# Mutating a nanobody against a Blautia helix-turn-helix protein

The surface this nanobody covers is made of helices and a short loop on an HTH cro/C1-type domain-containing protein from Blautia. All structures and binding changes here come from computation, with nothing measured in the lab.

Target sequence: MNISDFPNNLRVLRTARGYTQAYMGHKLHIQRQSYCNYENGQRSPSLEITSSIAEILGVDLNTLITAKLPADVLTKEDLAVLEDYLSLPPKAQADIRLQIEQLKMNSAES

Starting nanobody: EVKLVESGGGLVQPGGSLRLSCAASGSIFIPLEMGWYRQTPGKQRDLVADIHIDGITFYGDSVKGRFTISRDNTKNTVYLQMNSLKPEDTAVYYCYGEGLTGPQYWGQGTQVTVSS

Modelled complex:
Amino acid sequence: MNISDFPNNLRVLRTARGYTQAYMGHKLHIQRQSYCNYENGQRSPSLEITSSIAEILGVDLNTLITAKLPADVLTKEDLAVLEDYLSLPPKAQADIRLQIEQLKMNSAES
Amino acid sequence: EVKLVESGGGLVQPGGSLRLSCAASGSIFIPLEMGWYRQTPGKQRDLVADIHIDGITFYGDSVKGRFTISRDNTKNTVYLQMNSLKPEDTAVYYCYGEGLTGPQYWGQGTQVTVSS
Repeated sequence: MNISDFPNNLRVLRTARGYTQAYMGHKLHIQRQSYCNYENGQRSPSLEITSSIAEILGVDLNTLITAKLPADVLTKEDLAVLEDYLSLPPKAQADIRLQIEQLKMNSAES
Repeated sequence: EVKLVESGGGLVQPGGSLRLSCAASGSIFIPLEMGWYRQTPGKQRDLVADIHIDGITFYGDSVKGRFTISRDNTKNTVYLQMNSLKPEDTAVYYCYGEGLTGPQYWGQGTQVTVSS
């Protein structure tokens, strides 16, 4: 049983969803710092709160608890790119998505 | 570097209104989370209101129904409309921003004083 996996699972899944720690705290109706303490391993959430977290993150509860997500499944560079994208105005985001689609079509190969 | 600059604080009578503004300057980048906390001497900072980049809002229980948070992502600015102000709303109001990985970053604070 490795308790350190659970705080890491929270961080990885939250960041992959593009959610801030403040957002998680708000959705859970707890203070941001209380949520932050779950991610840094300072405190364990109750079963009720853990269930709510799983629902917010869009994963089943068993996966949230038992997963062994590599800490680097999203690298520092990946997270920087994601944050930059999410921090752009909607028009700029749409332009980037269009460019990605164009590149995917150009790379199609039989 | 993103800089948060608050404005709009001041002295107001009970029942009055104020509008706080917080501009995030320095680039086209918009903090994913922006909002306001307030602090009275000797107490911890309390959430006042928060707004996610997609427009979803959150309010502290004591201000719900009286305060309205909004943001203009084209101006990289968040606004807090404070109506029906009470003496209990007297505090230093701090704008903050937050991304995915870094800690929250804060403005300098602006004093709001509600007294007769």

Residues are numbered sequentially along each chain, without an antibody numbering scheme. The nanobody's binding loops, CDR1 to CDR3, lie over the target's G18–T20 loop, the nearby Y23, H26 and R32, and a helical stretch from L79 to S87. Every mutation is in the nanobody, and each candidate is made from the running best and compared with it.

## G99N

What happens when G99 in CDR3 becomes asparagine? The mutation is predicted to be beneficial. Glycine only grazes the target's T20 and E83, whereas asparagine rests against E83. The added contact may outweigh the loss of a backbone hydrogen bond from the binder's I30 to the target's S87. G99N enters the running best.

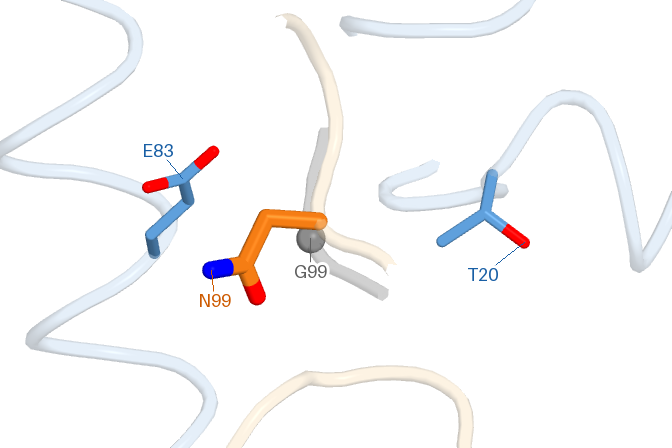
G99N beside target T20 and E83, with the old side chain gray, the new one orange and target residues blue. Each close-up shows one of several predicted models, with close polar atoms joined by dashes; the text follows the consensus of the predictions, so the two can differ.

## T101I

How does isoleucine fare in place of T101 in CDR3? It is predicted to be neutral. Threonine skims the target's L79 and E83, and isoleucine makes firmer contact with L79. Two aliphatic side chains suit each other, but the pairing brings no evident gain, so T101 stays.

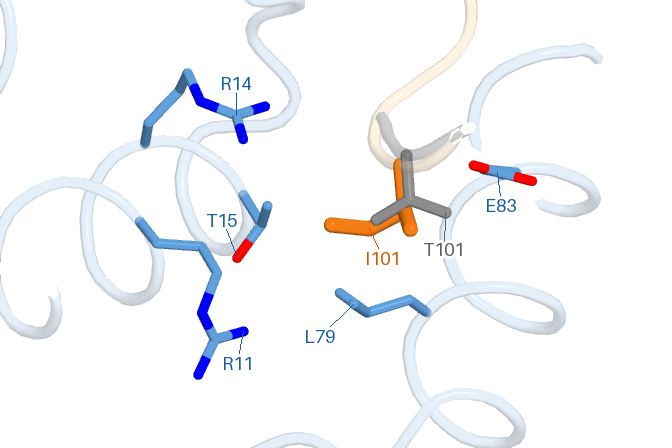
T101I with target R14, T15, L79 and E83.

## Q104L

What does exchanging CDR3's Q104 for leucine do? The calculation is indifferent to it. Both side chains lie against the target's R32, while the binder's E98 trades contact with A22 for Q21. The glutamine amide appears dispensable, and the running best is unchanged.

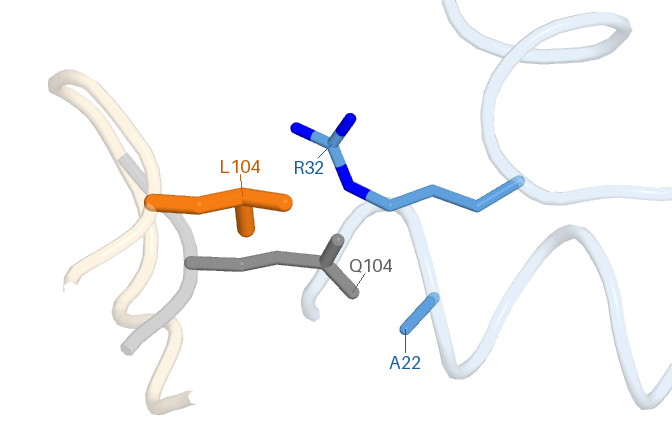
Q104L with target A22 and R32.

## D50L

What follows from putting leucine at D50 in CDR2? This is expected to reduce affinity. Aspartate touches and hydrogen-bonds to the target's H26. Leucine, similar in size but nonpolar, cannot make that bond and only brushes A22. A new hydrogen bond from the binder's Y96 to the target's R32 apparently fails to compensate, and D50 is kept.

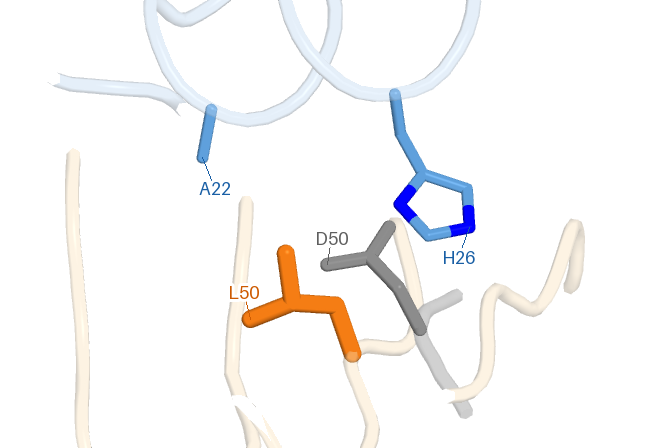
D50L with target A22 and H26.

## D50G

And if D50 becomes glycine? This candidate underperforms in silico and is set aside. Glycine has no lasting contact with the target. The binder's E33 leaves its snug position against T20 and hydrogen-bonds to H26 and the Y23 backbone. Since both leucine and glycine fall short, H26 probably prefers a polar partner supplied from position 50.

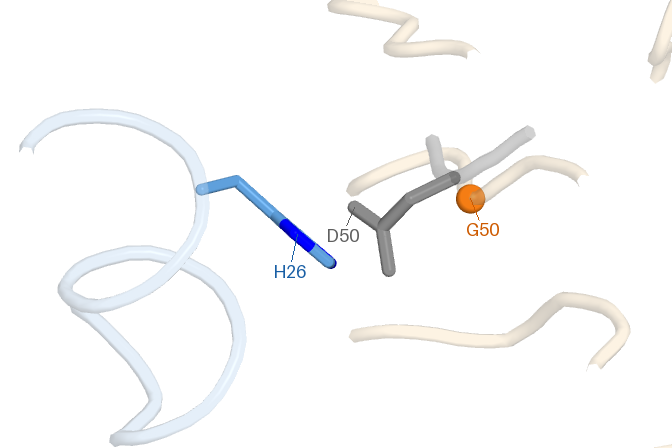
D50G with target H26.

## F29A

What is the effect of trimming F29 in CDR1 to alanine? Predicted binding is about the same. The ring lies across the target's D84, S87 and L88, whereas alanine scarcely reaches D84 and S87. The binder's I30 gains contact with S87, which may offset the loss, or the ring may simply contribute little. The running best stands.

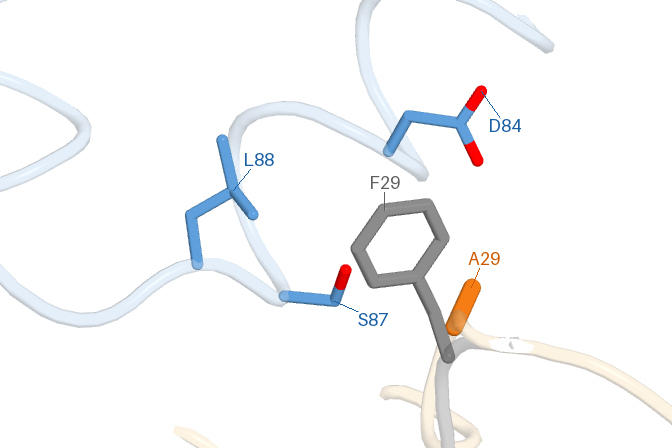
F29A with target D84, S87 and L88.

## F29Y+L100M

How do F29Y in CDR1 and L100M in CDR3 perform together? The pair is predicted to be strongly deleterious and is dropped. Tyrosine keeps contact with the target's D84 but loses S87 and L88. Methionine preserves the backbone hydrogen bonds to R14 and E83 and still meets G18, L82 and E83, but exchanges Y19 for T15. Branched leucine may fit this site better, although either mutation could be responsible.

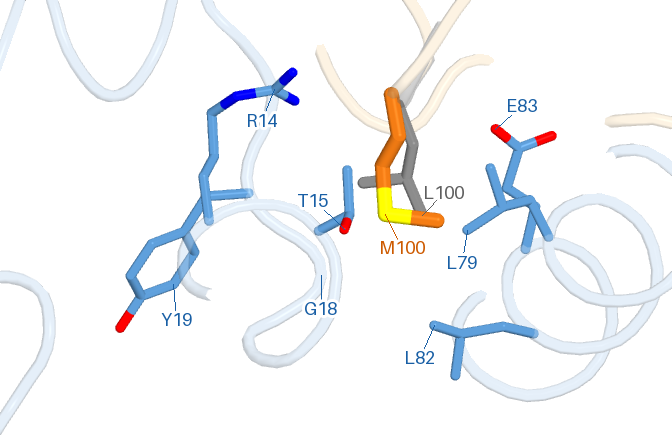
L100M with target R14, T15, G18, Y19, L82 and E83.

## H52Y

What does tyrosine do in place of H52 in CDR2? It is expected to enhance affinity. Both rings sit against the target's Y23, but tyrosine adds a hydrogen bond to the backbone of G18. Its longer reach and terminal hydroxyl plausibly suit this loop, where glycine leaves the backbone accessible. H52Y is carried forward.

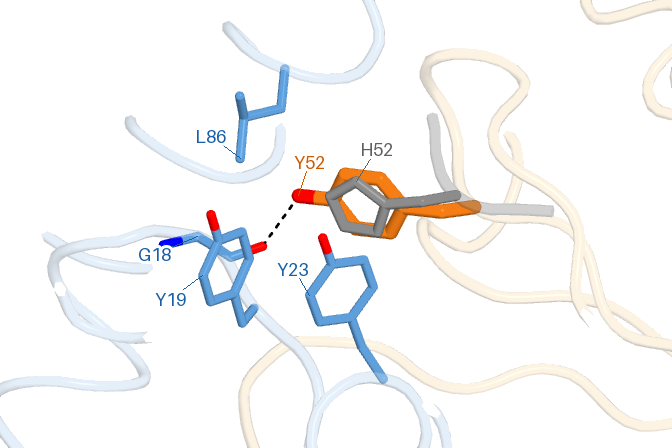
H52Y with target G18, Y19, Y23 and L86.

## E33L+Y52H

What results from E33L in CDR1 combined with a return to histidine, Y52H? The calculation strongly disfavors the combination. Glutamate hydrogen-bonds to the target's T20 and fits against T20, A22 and Y23, all of which leucine touches only lightly. Histidine keeps Y23 but gives up the G18 bond. The reversion undoes an earlier gain, and leucine's loose fit may add to the cost. Neither mutation is kept.

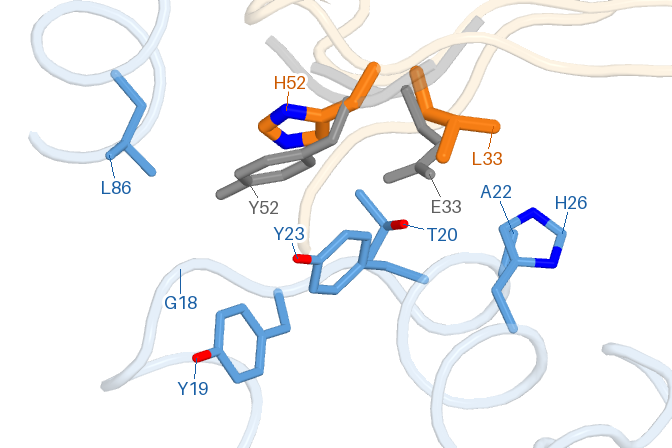
E33L+Y52H with target G18, T20, A22, Y23 and H26.

## I56Y

How does a tyrosine at I56 in CDR2 fare? It is expected neither to help nor to hurt. Isoleucine hardly reaches the target's Y23, while tyrosine lies against Y23 and K27. However, the binder's F58 loses those same partners, and framework residue L47 loses H26. One ring seems merely to take over from another, so I56 remains.

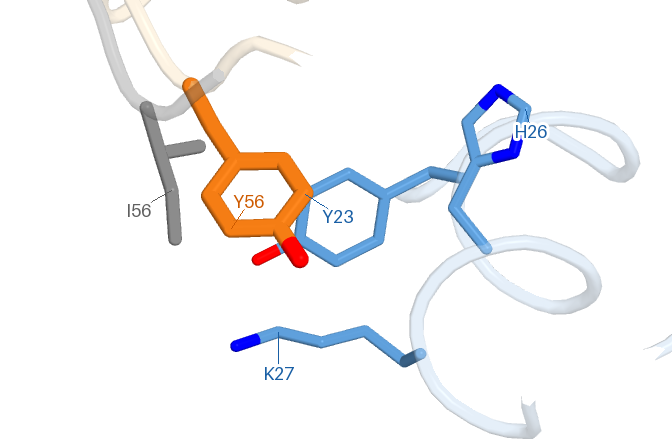
I56Y with target Y23, H26 and K27.

## T101L

What about leucine at T101 in CDR3? This candidate is level with the running best in silico and is not adopted. Threonine's glancing contacts with the target's T15, L79 and E83 give way to a closer fit against L79, and the binder's L100 gains T15. As with isoleucine, extra hydrophobic contact at L79 seems to count for little.

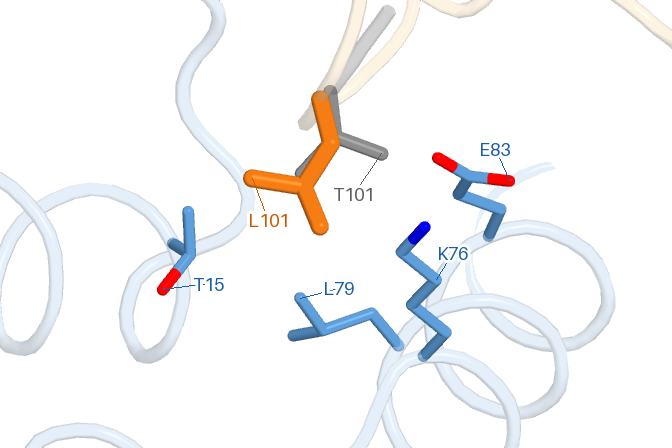
T101L with target T15, K76, L79 and E83.

## L100F+T101N

What happens when the CDR3 neighbors change together, as L100F+T101N? The pair is expected to hurt binding severely. Phenylalanine retains leucine's backbone bonds and its contacts with the target's G18, Y19, L82 and E83, and adds T15. Asparagine replaces threonine's faint contacts with a hydrogen bond to R14. These contacts do not explain the decline, and neither mutation is tested alone. Both are discarded, as was the other pair that replaced L100.

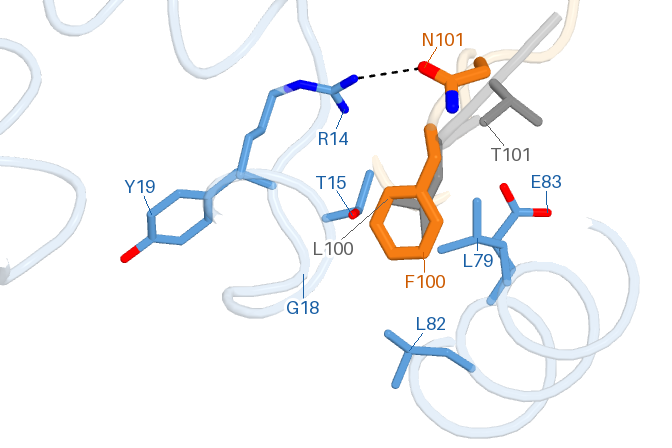
L100F+T101N with target R14, T15, G18, Y19, L82 and E83.

## I53V+E98L

How does I53V in CDR2 fare alongside E98L in CDR3? The candidate underperforms by a wide margin in silico and is rejected. It cannot be placed reliably on the target, so its contacts are unknown. In the running best, I53 touches the target's S87, while E98 forms a salt bridge with R32, hydrogen-bonds to the Q21 and A22 backbone, and lies against T20 and A22. Leucine can supply neither the charge nor those side-chain bonds, making it the likelier cause, though valine may contribute.

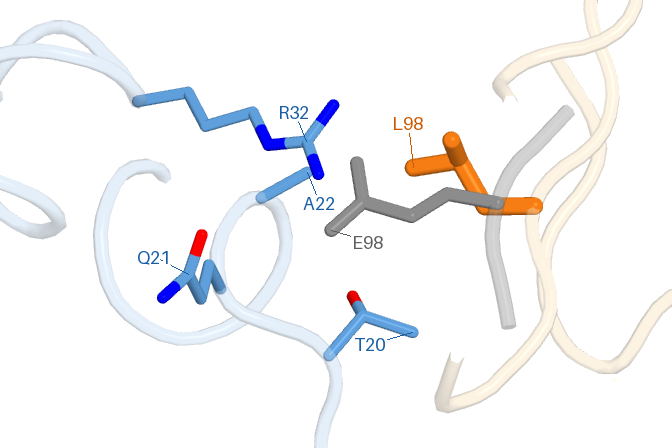
E98L with target T20, Q21, A22 and R32.

## F58L

What does replacing F58 in CDR2 with leucine do? It is expected to reduce affinity sharply. Phenylalanine spans the target's Y23, H26 and K27, but leucine keeps only H26. The binder's D50 also loses its hydrogen bond to H26, and E33 and L47 lose contact with Y23 and H26, respectively. The broad ring may both cover this patch and support its neighbors. F58 stays.

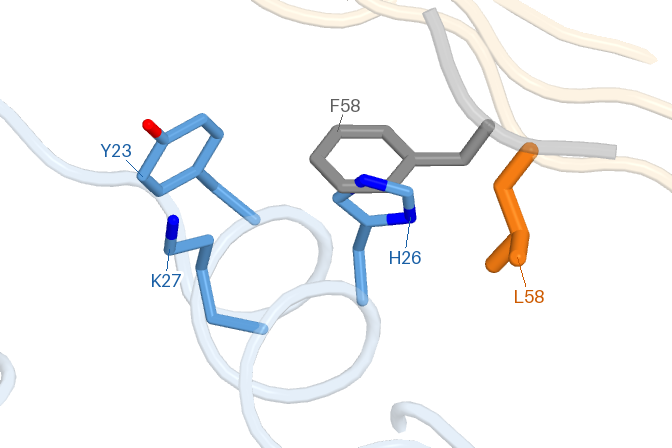
F58L with target Y23, H26 and K27.

## F29D+E33M

What comes of pairing F29D and E33M in CDR1? The calculation favors this candidate, which becomes the running best. Methionine keeps glutamate's contacts with the target's T20, A22 and Y23, and the binder's E98 takes over hydrogen bonding to T20 while losing its bond to the Q21 backbone. A long, unbranched side chain may fit here in a way that leucine does not.

At position 29, a ring that by now only skims the target's D84 and S87 becomes a negative charge near D84, normally a repulsive arrangement. The contacts do not fully explain the gain, and neither mutation can be credited alone.

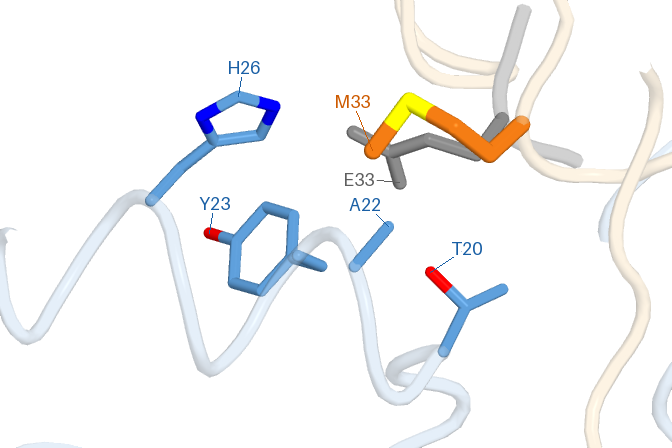
E33M with target T20, A22, Y23 and H26.

## F58T

How does threonine perform at F58 in CDR2? It is predicted to be highly deleterious, so F58 is retained. Threonine touches the target's H26 but loses Y23, and the binder's L100 loses T15. Nonpolar leucine and polar threonine both miss Y23, suggesting that the size and flat face of the ring matter.

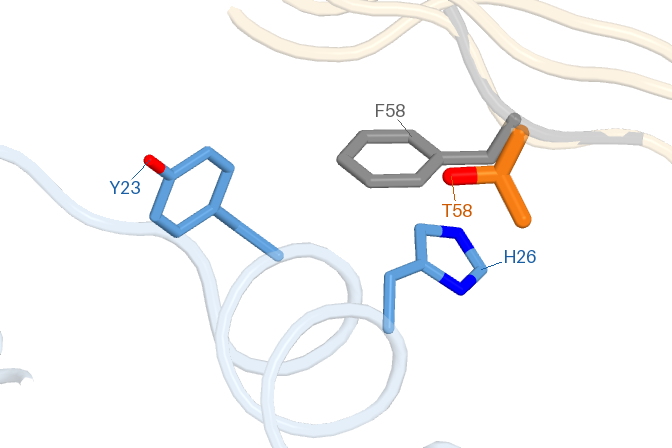
F58T with target Y23 and H26.

## I56T

What changes when I56 in CDR2 becomes threonine? The mutation is predicted to be neutral and is not kept. Isoleucine's marginal contact with the target's Y23 disappears, with nothing stable in its place. With both tyrosine and threonine tolerated, this position appears peripheral.

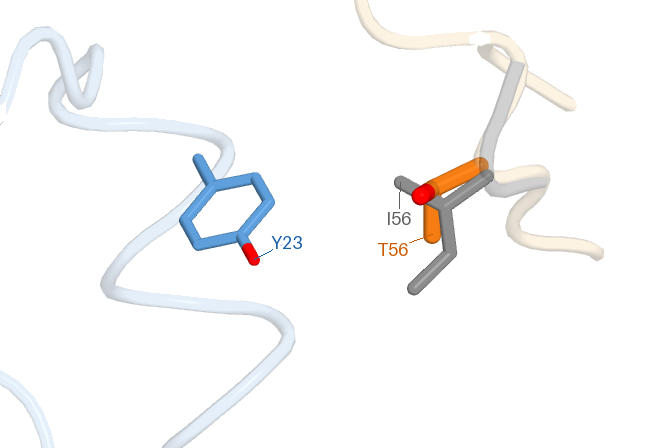
I56T with target Y23.

## E98N

What happens if E98 in CDR3 becomes asparagine? The calculation disfavors it heavily and finds no trustworthy binding arrangement, so E98 stays. Glutamate hydrogen-bonds to the target's T20 and the A22 backbone and forms the salt bridge with R32. Asparagine is polar but shorter and uncharged. This mutation isolates position 98 and, in line with the leucine candidate, suggests a need for glutamate's charge, reach or both.

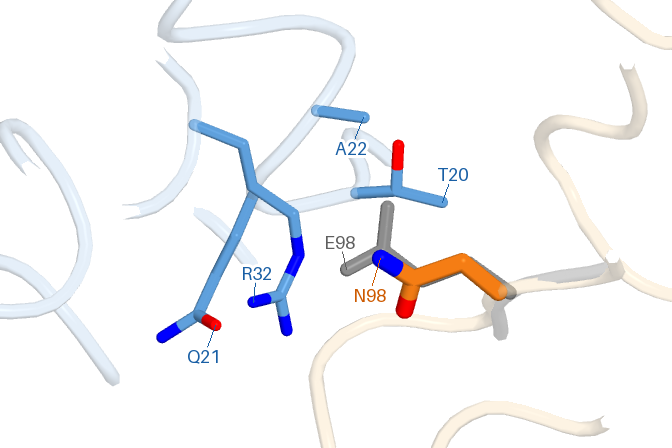
E98N laid onto the earlier design's pose, with target T20, Q21, A22 and R32.

## What the predictions favor

The overall best design carries F29D+E33M+H52Y+G99N. It far outperforms the starting nanobody in silico, and its interface is predicted with confidence.

Final nanobody: EVKLVESGGGLVQPGGSLRLSCAASGSIDIPLMMGWYRQTPGKQRDLVADIYIDGITFYGDSVKGRFTISRDNTKNTVYLQMNSLKPEDTAVYYCYGENLTGPQYWGQGTQVTVSS

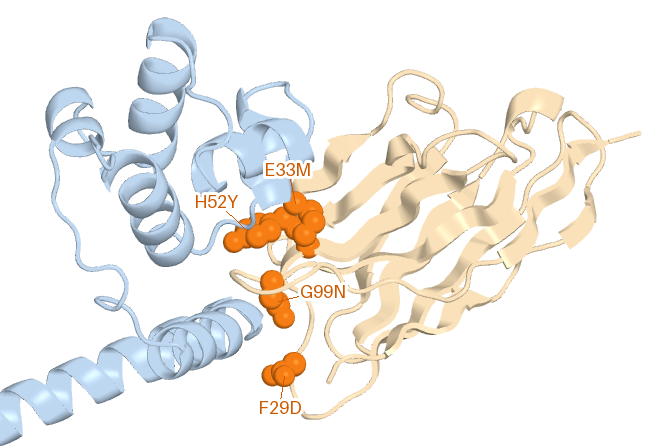
The final complex, with the target pale blue, the binder pale orange and side chains that differ from the start as orange spheres.

The predictions favor a binder that anchors a glutamate at position 98 between the target's T20, A22 and R32, and offers H26 an aspartate from position 50. They favor aromatic rings around the target's Y23: phenylalanine at 58, and tyrosine at 52, where it can also reach the G18 backbone.

Asparagine at binder position 99 is preferred to glycine against the target's E83. Leucine is the safest choice at 100, nestled among Y19, L82 and E83 with backbone bonds to R14 and E83, though its replacements appear only in pairs. Methionine at 33 suits the T20, A22 and Y23 surface, with support only in combination with F29D.

Binder positions 29, 56, 101 and 104 tolerate the single mutations tried, without predicted gain. The calculations argue against shrinking F58, stripping the carboxylate from D50 or E98, and assuming that more contact alone means tighter binding.